Side-chain substitutions in a nanobody designed against Haur_0145

The starting design was a 119-residue nanobody (VHH), modelled with its CDR2, CDR3 and part of its framework against the UPF0102 protein Haur_0145, from the Terrabacteria group.

Target sequence: MADDRKALGRWGEQYAAEYLQQLGYQLIASGWHCRWGEIDLIAYDQATLVIIEVRTRRGTAHGSAAESLTLKKRQRLARLLQAYLQALDAAQTPWLGDYRIDAIAITLSRGQPQLEHFQAISIE

Starting design: QLQLVESGGGLVQPGGSLRLSCEASGFTFSLNPMYWYRQAPGKQRELVAFILVNGDALYADSVKGRFTISRDNAKNTVYLQMNSLRPEDTAIYYCAKPDIAPPPIEVYWGKGTPVTVSS

In silico complex, binder last:
Amino acid sequence: MADDRKALGRWGEQYAAEYLQQLGYQLIASGWHCRWGEIDLIAYDQATLVIIEVRTRRGTAHGSAAESLTLKKRQRLARLLQAYLQALDAAQTPWLGDYRIDAIAITLSRGQPQLEHFQAISIE
Amino acid sequence: QLQLVESGGGLVQPGGSLRLSCEASGFTFSLNPMYWYRQAPGKQRELVAFILVNGDALYADSVKGRFTISRDNAKNTVYLQMNSLRPEDTAIYYCAKPDIAPPPIEVYWGKGTPVTVSS
Repeated sequence: MADDRKALGRWGEQYAAEYLQQLGYQLIASGWHCRWGEIDLIAYDQATLVIIEVRTRRGTAHGSAAESLTLKKRQRLARLLQAYLQALDAAQTPWLGDYRIDAIAITLSRGQPQLEHFQAISIE
Repeated sequence: QLQLVESGGGLVQPGGSLRLSCEASGFTFSLNPMYWYRQAPGKQRELVAFILVNGDALYADSVKGRFTISRDNAKNTVYLQMNSLRPEDTAIYYCAKPDIAPPPIEVYWGKGTPVTVSS
């Protein structure tokens, strides 16, 4: 059902946010919206601006939890990053450092979350 | 009430140094990145440097190697050490706290401290 998927997604984003904070990332936004969609999480990893796509699913205890994002999805994430950078420019707060896109895949299996973090995914 | 109060500006010869201070109040300073901007006469305001919560700093290309931003969370103060000053560094310098999370992005400004670099 759609409500179950939304609740799972919100839980997954919170779980990912806690994981990132334990790694020392500074979370600065969740659910940032623009006309091209939504960025799940935005954070600083030291002096690097990171947008993070979070995917969460219930596992059946089989298969890989971490499927690569399609080229289309990676291209959409690149567009979202550019939209965020342009919003910072328009507010006269340009980002002066490096930036990247990460993905976090979370699979719930028998109530146990398994998390994989893919840093610096390529748009090719 | 959010307040940002800059100090330490003045007149200095080229090659000289100044240290700017910005005392902040009305928000949890230690949980916020802080920024320095400048505005030269007839120009738009430009970002000079910012410092993240963990102390990491980023700089505009025009000031790299000459300026250093730092923070003291116990004093709610952000600093800008300006060395090897040039006449083109002449500007009003502003401390700032942008709220960059939600749209619209908003910036809270100090009143500014003037810096003049001339021989």

Numbering runs sequentially along each chain and follows no antibody scheme. In CDR2, binder F50 and L58 lay against target loop residues W95 and L96, while binder L52 and V53 met target strand residues Y44 and Q26, respectively. CDR3 reached target I28, W32, T93 and the helix bearing Y84, A87, L88 and A91. In the framework, Y37 hydrogen-bonded to the backbone of target Q92, and binder L47 rested on target P94 and L96.

All structures, and all judgments of stronger, weaker or unchanged binding, came from computation rather than measurement. Each candidate was made from, and compared with, the best design so far, called the template.

Introducing D56→N into the binder raised its predicted affinity greatly. This CDR2 aspartate had only grazed target Q46 and A47, whereas asparagine settled against A47, and binder N54 gained a hydrogen bond to the target's Q46 backbone. The two side chains are similar in size, so losing the charge probably eased the approach to this loop. The candidate became the template.

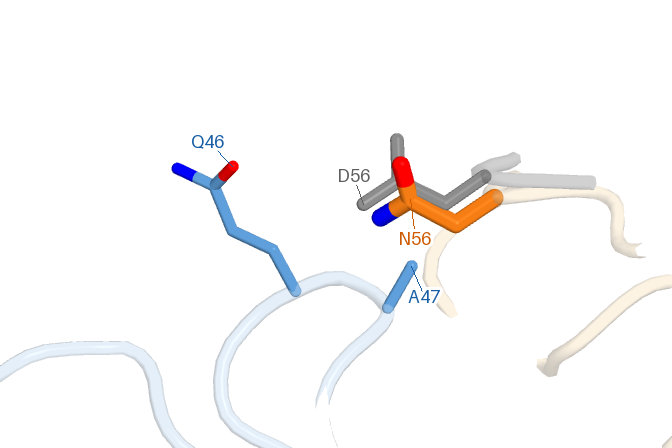
Binder D56→N, with the old side chain in gray, the new one in orange, and target Q46 and A47 in blue. The close-ups each come from a single predicted structure, whose polar contacts are dashed; only those that persist from model to model count as bonds in the text.

F50→Y + N54→Q, within CDR2, was predicted to disfavor binding strongly. Binder F50 had lain against target W95 and L96, and binder N54 had bonded to the target's Q46 backbone, but the candidate could not be placed reliably. A buried hydroxyl or an overlong amide might have been responsible. The template was kept.

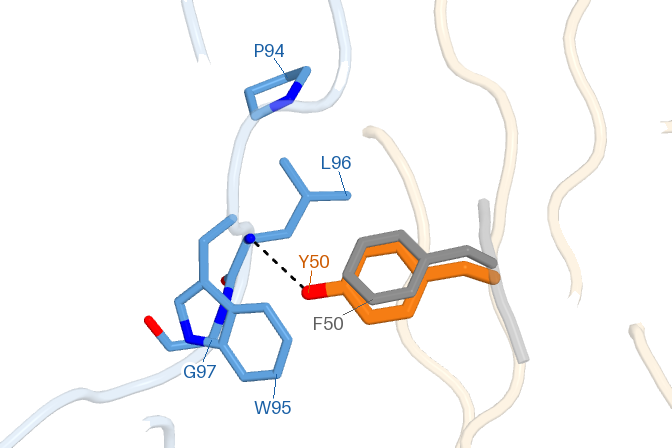
Binder F50→Y beside target P94, W95, L96 and G97.

What P98→V produced was tighter predicted binding. Both proline and valine at this CDR3 position rested on target T93, so the contacts did not explain the gain. Removing the proline ring may have let the backbone settle more comfortably. V98 was carried forward.

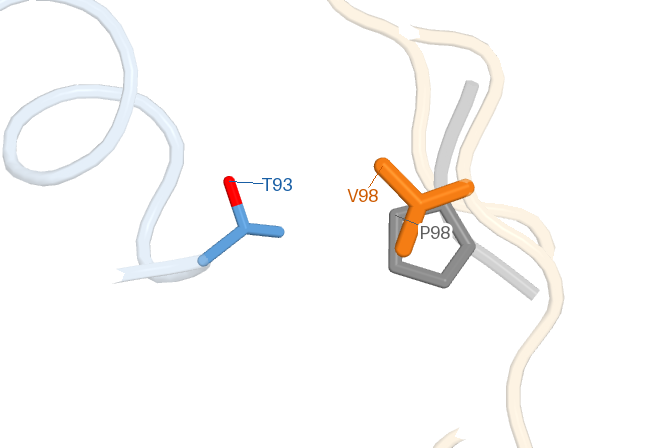
Binder P98→V beside target T93.

Here is what L58→F did: it left predicted affinity about the same. The ring kept leucine's contacts with target W95, L96 and G97 and added A47, while binder N56 lost contact with target Q46. Gain and loss may have cancelled, and the template kept leucine.

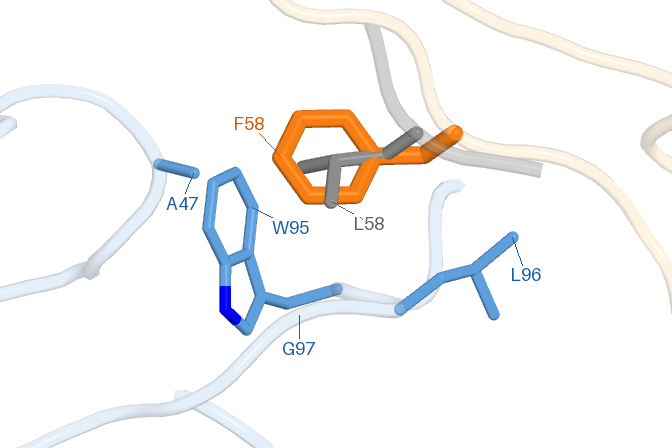
Binder L58→F with target A47, W95, L96 and G97.

Introducing I100→L into CDR3 roughly preserved computed affinity. Both isomers leaned on target I28, suggesting that this hydrophobic contact tolerated either branching pattern. The template did not change.

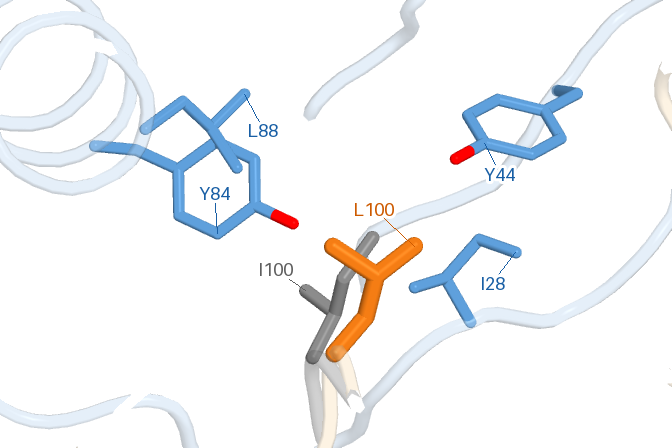
Binder I100→L among target I28, Y44, Y84 and L88.

L52→V, within the binding region, strongly disfavored binding in the prediction and was dropped. Leucine had touched both Y44 and W95 of the target, and with valine no dependable pose emerged. A side chain one carbon shorter may have been unable to bridge these aromatic residues.

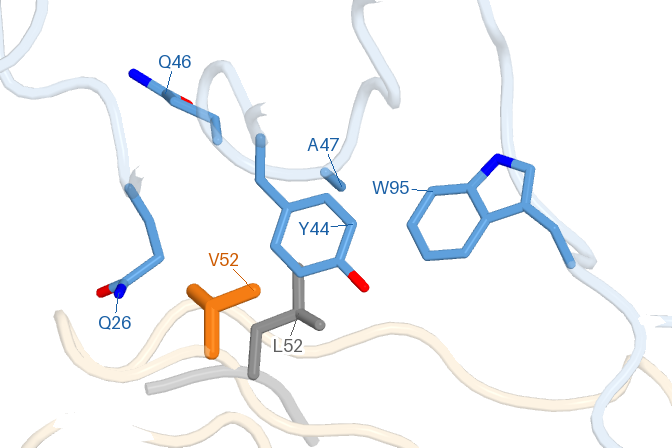
Binder L52→V near target Q26, Y44 and W95.

What N56→Y + E106→I produced was essentially unaltered predicted binding. Tyrosine lay against target Q46 and A47, as the template's asparagine did, and added a hydrogen bond to Q46. Binder position 106 had no lasting contact in either form. A new hydrogen bond often just replaces one to water, which may be why no benefit appeared. Neither substitution was kept.

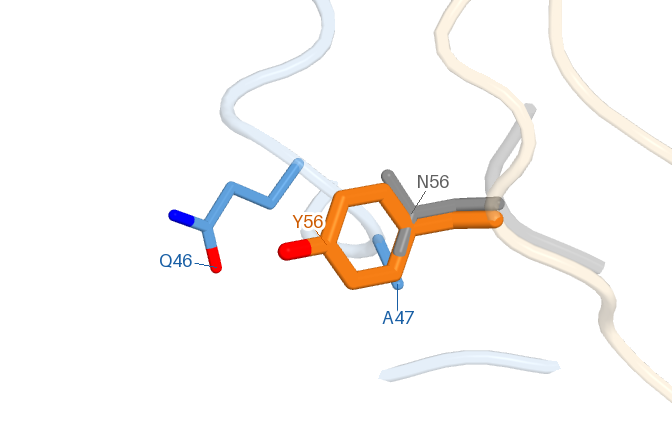
Binder N56→Y beside target Q46 and A47.

Here is what L52→W + I105→V did: it lowered predicted affinity sharply. Binder L52 had met target Y44 and W95, and binder I105 had met target L88 and A91, but the candidate's placement was too uncertain to read contacts from. Tryptophan may have crowded its site, or valine may have fallen short of the helix. The template stood.

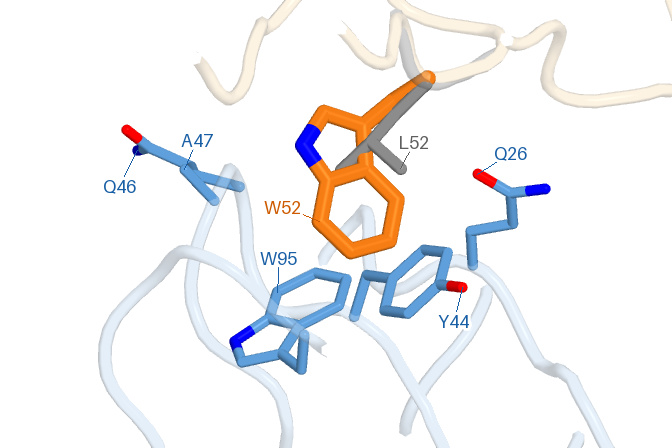
Binder L52→W, laid onto the template's pose, near target Q26, Y44 and W95.

Introducing P102→S left modelled affinity much as it was. Neither residue held a steady contact with the target, although binder L47 gained one with target T93. The candidate was not adopted.

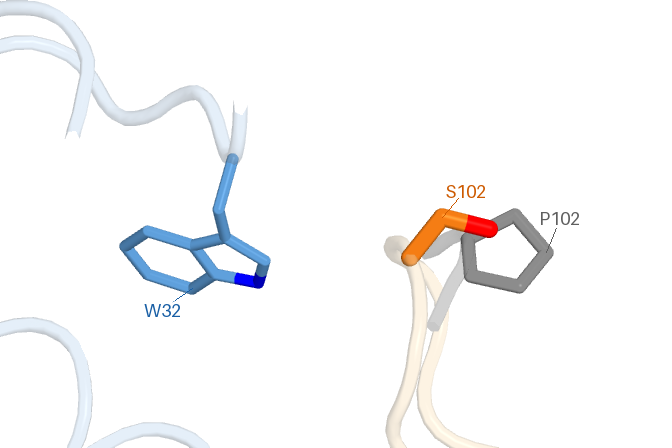
Binder P102→S near target W32.

L31→T, within CDR1, had a neutral influence on predicted binding. Leucine had merely brushed target Q26 and threonine made no persistent contact, so there was apparently little to lose. The template retained leucine.

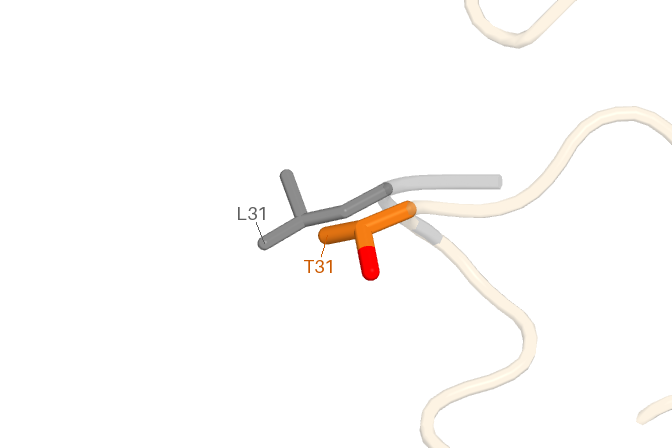
Binder L31→T, with no target residue close enough to be drawn.

What I105→F produced was nearly unaltered computed binding. Phenylalanine covered target L88 and A91, as isoleucine had, and also reached A87. This hydrophobic face of the helix seemed to accommodate a ring without rewarding it, and isoleucine stayed.

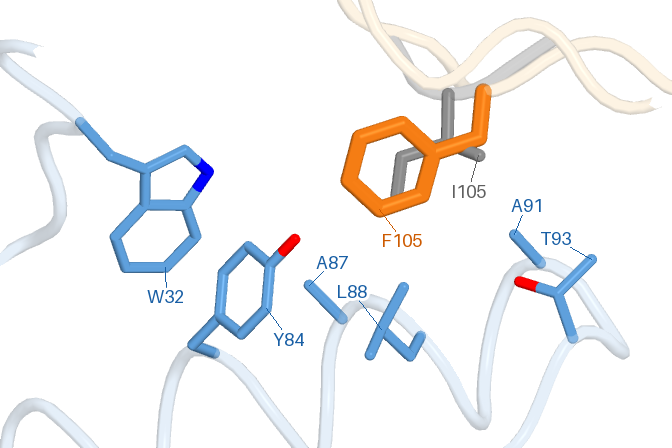
Binder I105→F with target Y84, A87, L88 and A91.

Here is what I100→P + E106→L did: it kept predicted affinity roughly level. Proline preserved the contact with target I28 and added a backbone hydrogen bond to target Y84, while the backbone of binder A101 bonded to target W32. Binder position 106 again made no steady contact. The extra bonds brought no evident advantage, and the pair was set aside.

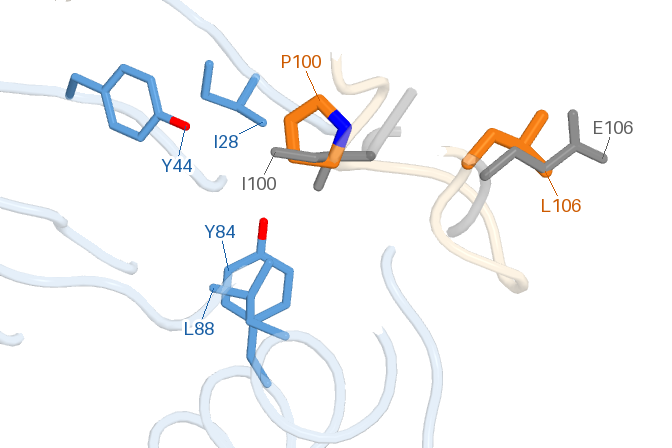
Binder I100→P + E106→L with target I28, Y44, Y84 and L88.

Introducing I100→L + P102→S raised predicted affinity. Leucine stayed on target I28, serine lightly touched target W32 where proline had made no steady contact, and binder L47 again reached target T93. Each substitution had been neutral alone on this same template, so the benefit belonged to the pair. The contacts offered little explanation, though a subtle adjustment of CDR3 was plausible. Both entered the template.

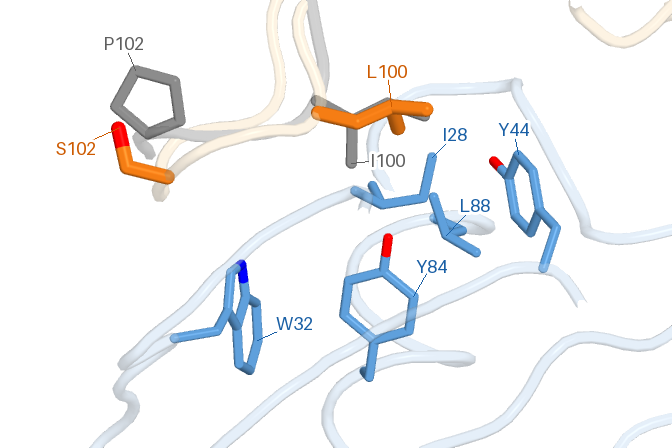
Binder I100→L + P102→S with target I28, W32, Y44, Y84 and L88.

F50→L + L100→F, within the binding region, disfavored predicted binding. Binder L50 held target L96 but lost W95, binder F100 met target L88 instead of I28, and binder L47 lost target T93. Either the smaller side chain at 50 or the bulkier one at 100 could have spoiled the fit. Both were discarded.

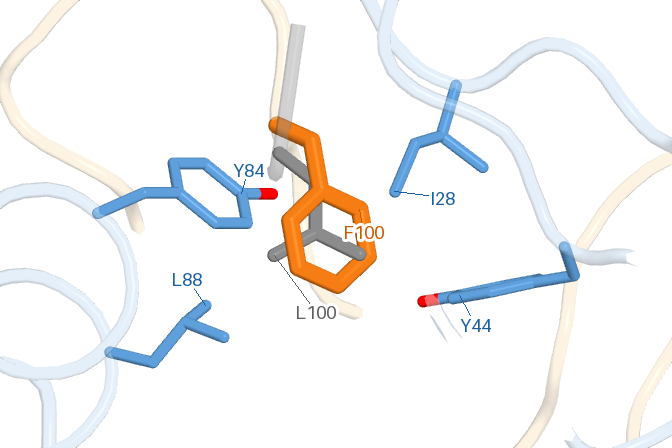
Binder L100→F among target I28, Y44, Y84 and L88.

What P33→A + V98→I produced was weaker predicted binding. Alanine gave up proline's faint contacts with target Q26 and Y44, while isoleucine sat on target T93 as valine had. CDR1 may have lost useful rigidity, or the extra carbon at 98 may have fitted poorly, but the pair could not distinguish these causes. The template was unchanged.

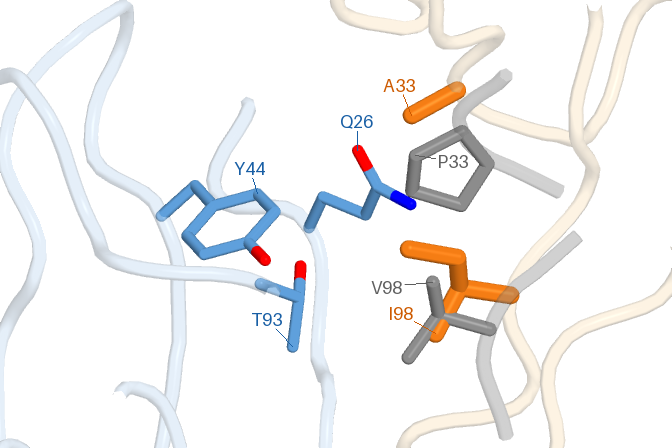
Binder P33→A + V98→I with target Q26, Y44 and T93.

Here is what L58→K + I105→Y did: it lowered computed affinity greatly. Binder L58 had covered target W95, L96 and G97, and binder I105 had covered target A87, L88 and A91. The candidate gave no trustworthy pose and was dropped. Burying a charge or a hydroxyl against nonpolar surfaces is costly, so either substitution could have contributed.

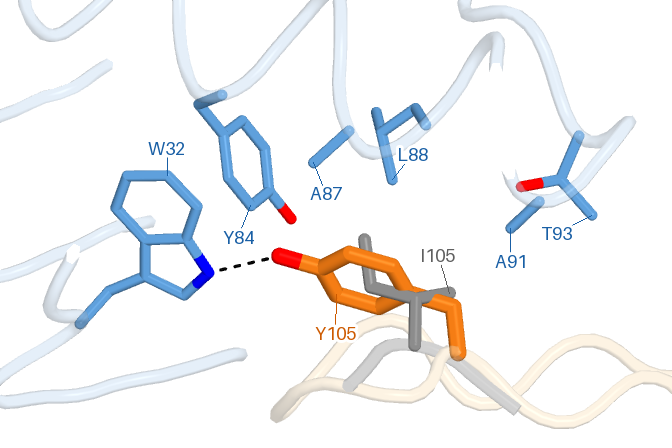
Binder I105→Y with target Y84, A87, L88 and A91.

Introducing N54→T + S102→Y kept predicted affinity about where it was. Binder position 54 lost its hydrogen bond to the target's Q46 backbone, and binder position 102 lost its light touch on target W32. Neither new residue found a steady partner, which suggested that those contacts were dispensable. The template stayed as it was.

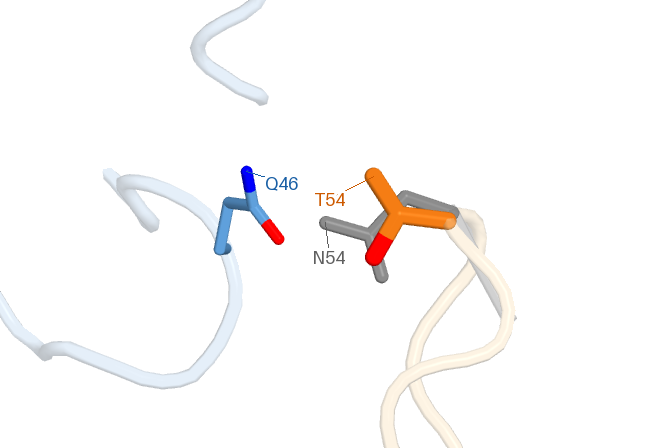
Binder N54→T near target Q46.

L31→E + L58→F, within CDR1 and CDR2, favored predicted binding, and the candidate became the template. Where leucine had brushed target Q26, binder E31 hydrogen-bonded to it through its own backbone, so the contact did not directly involve the charge. Binder F58 added target A47 to W95, L96 and G97, while binder L47 lost target T93. L58→F had been neutral on an earlier template and L31→E was never tried alone, so neither could take sole credit.

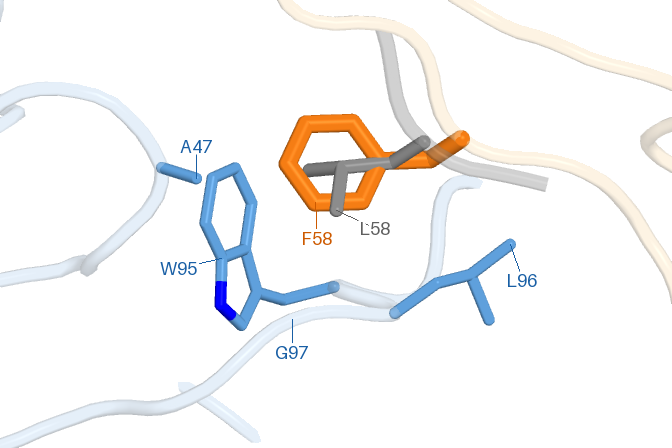
Binder L58→F beside target A47, W95, L96 and G97.

That candidate was the best overall. It carried L31→E + D56→N + L58→F + P98→V + I100→L + P102→S, had a confidently modelled interface, and was predicted to bind far better than the starting design.

Final design: QLQLVESGGGLVQPGGSLRLSCEASGFTFSENPMYWYRQAPGKQRELVAFILVNGNAFYADSVKGRFTISRDNAKNTVYLQMNSLRPEDTAIYYCAKVDLASPPIEVYWGKGTPVTVSS

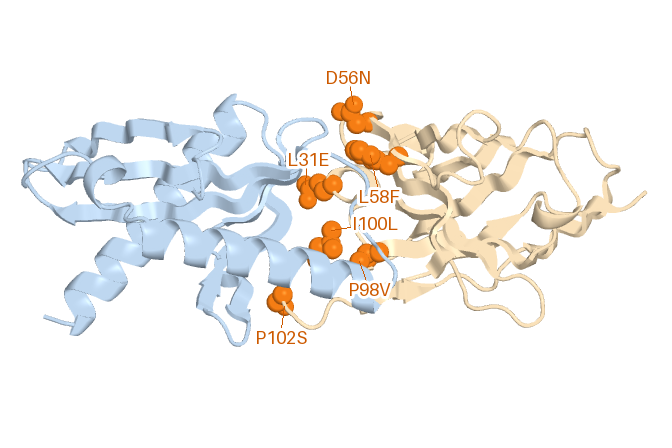
The final complex, with the target in pale blue, the binder in pale orange, and side chains that differ from the start as orange spheres.

For this target, the predictions favored a hydrophobic CDR2 surface over target Y44, W95 and L96, with phenylalanine at binder position 50, leucine at 52, and leucine or phenylalanine at 58. Beside target Q46 and A47, they preferred an uncharged residue at binder position 56, where asparagine and tyrosine both served. Binder Y37, L47, V53 and P103 contacted the target in both the starting and final designs but were never varied.

In CDR3, the predictions favored valine over proline at 98 against target T93, leucine at 100 against target I28 when paired with serine at 102, and isoleucine or phenylalanine at 105 against the target helix. Binder E31 was favored in company with F58, while binder position 106 appeared tolerant.

The clearest things to avoid, on these predictions, were aspartate at binder position 56 and shortening L52 to valine. Replacing F50, enlarging L52, or putting charged or polar groups at 58 and 105 also looked risky, as did Q54, V105, F100, A33 and I98 in the binder, although each of these was seen only as half of a pair.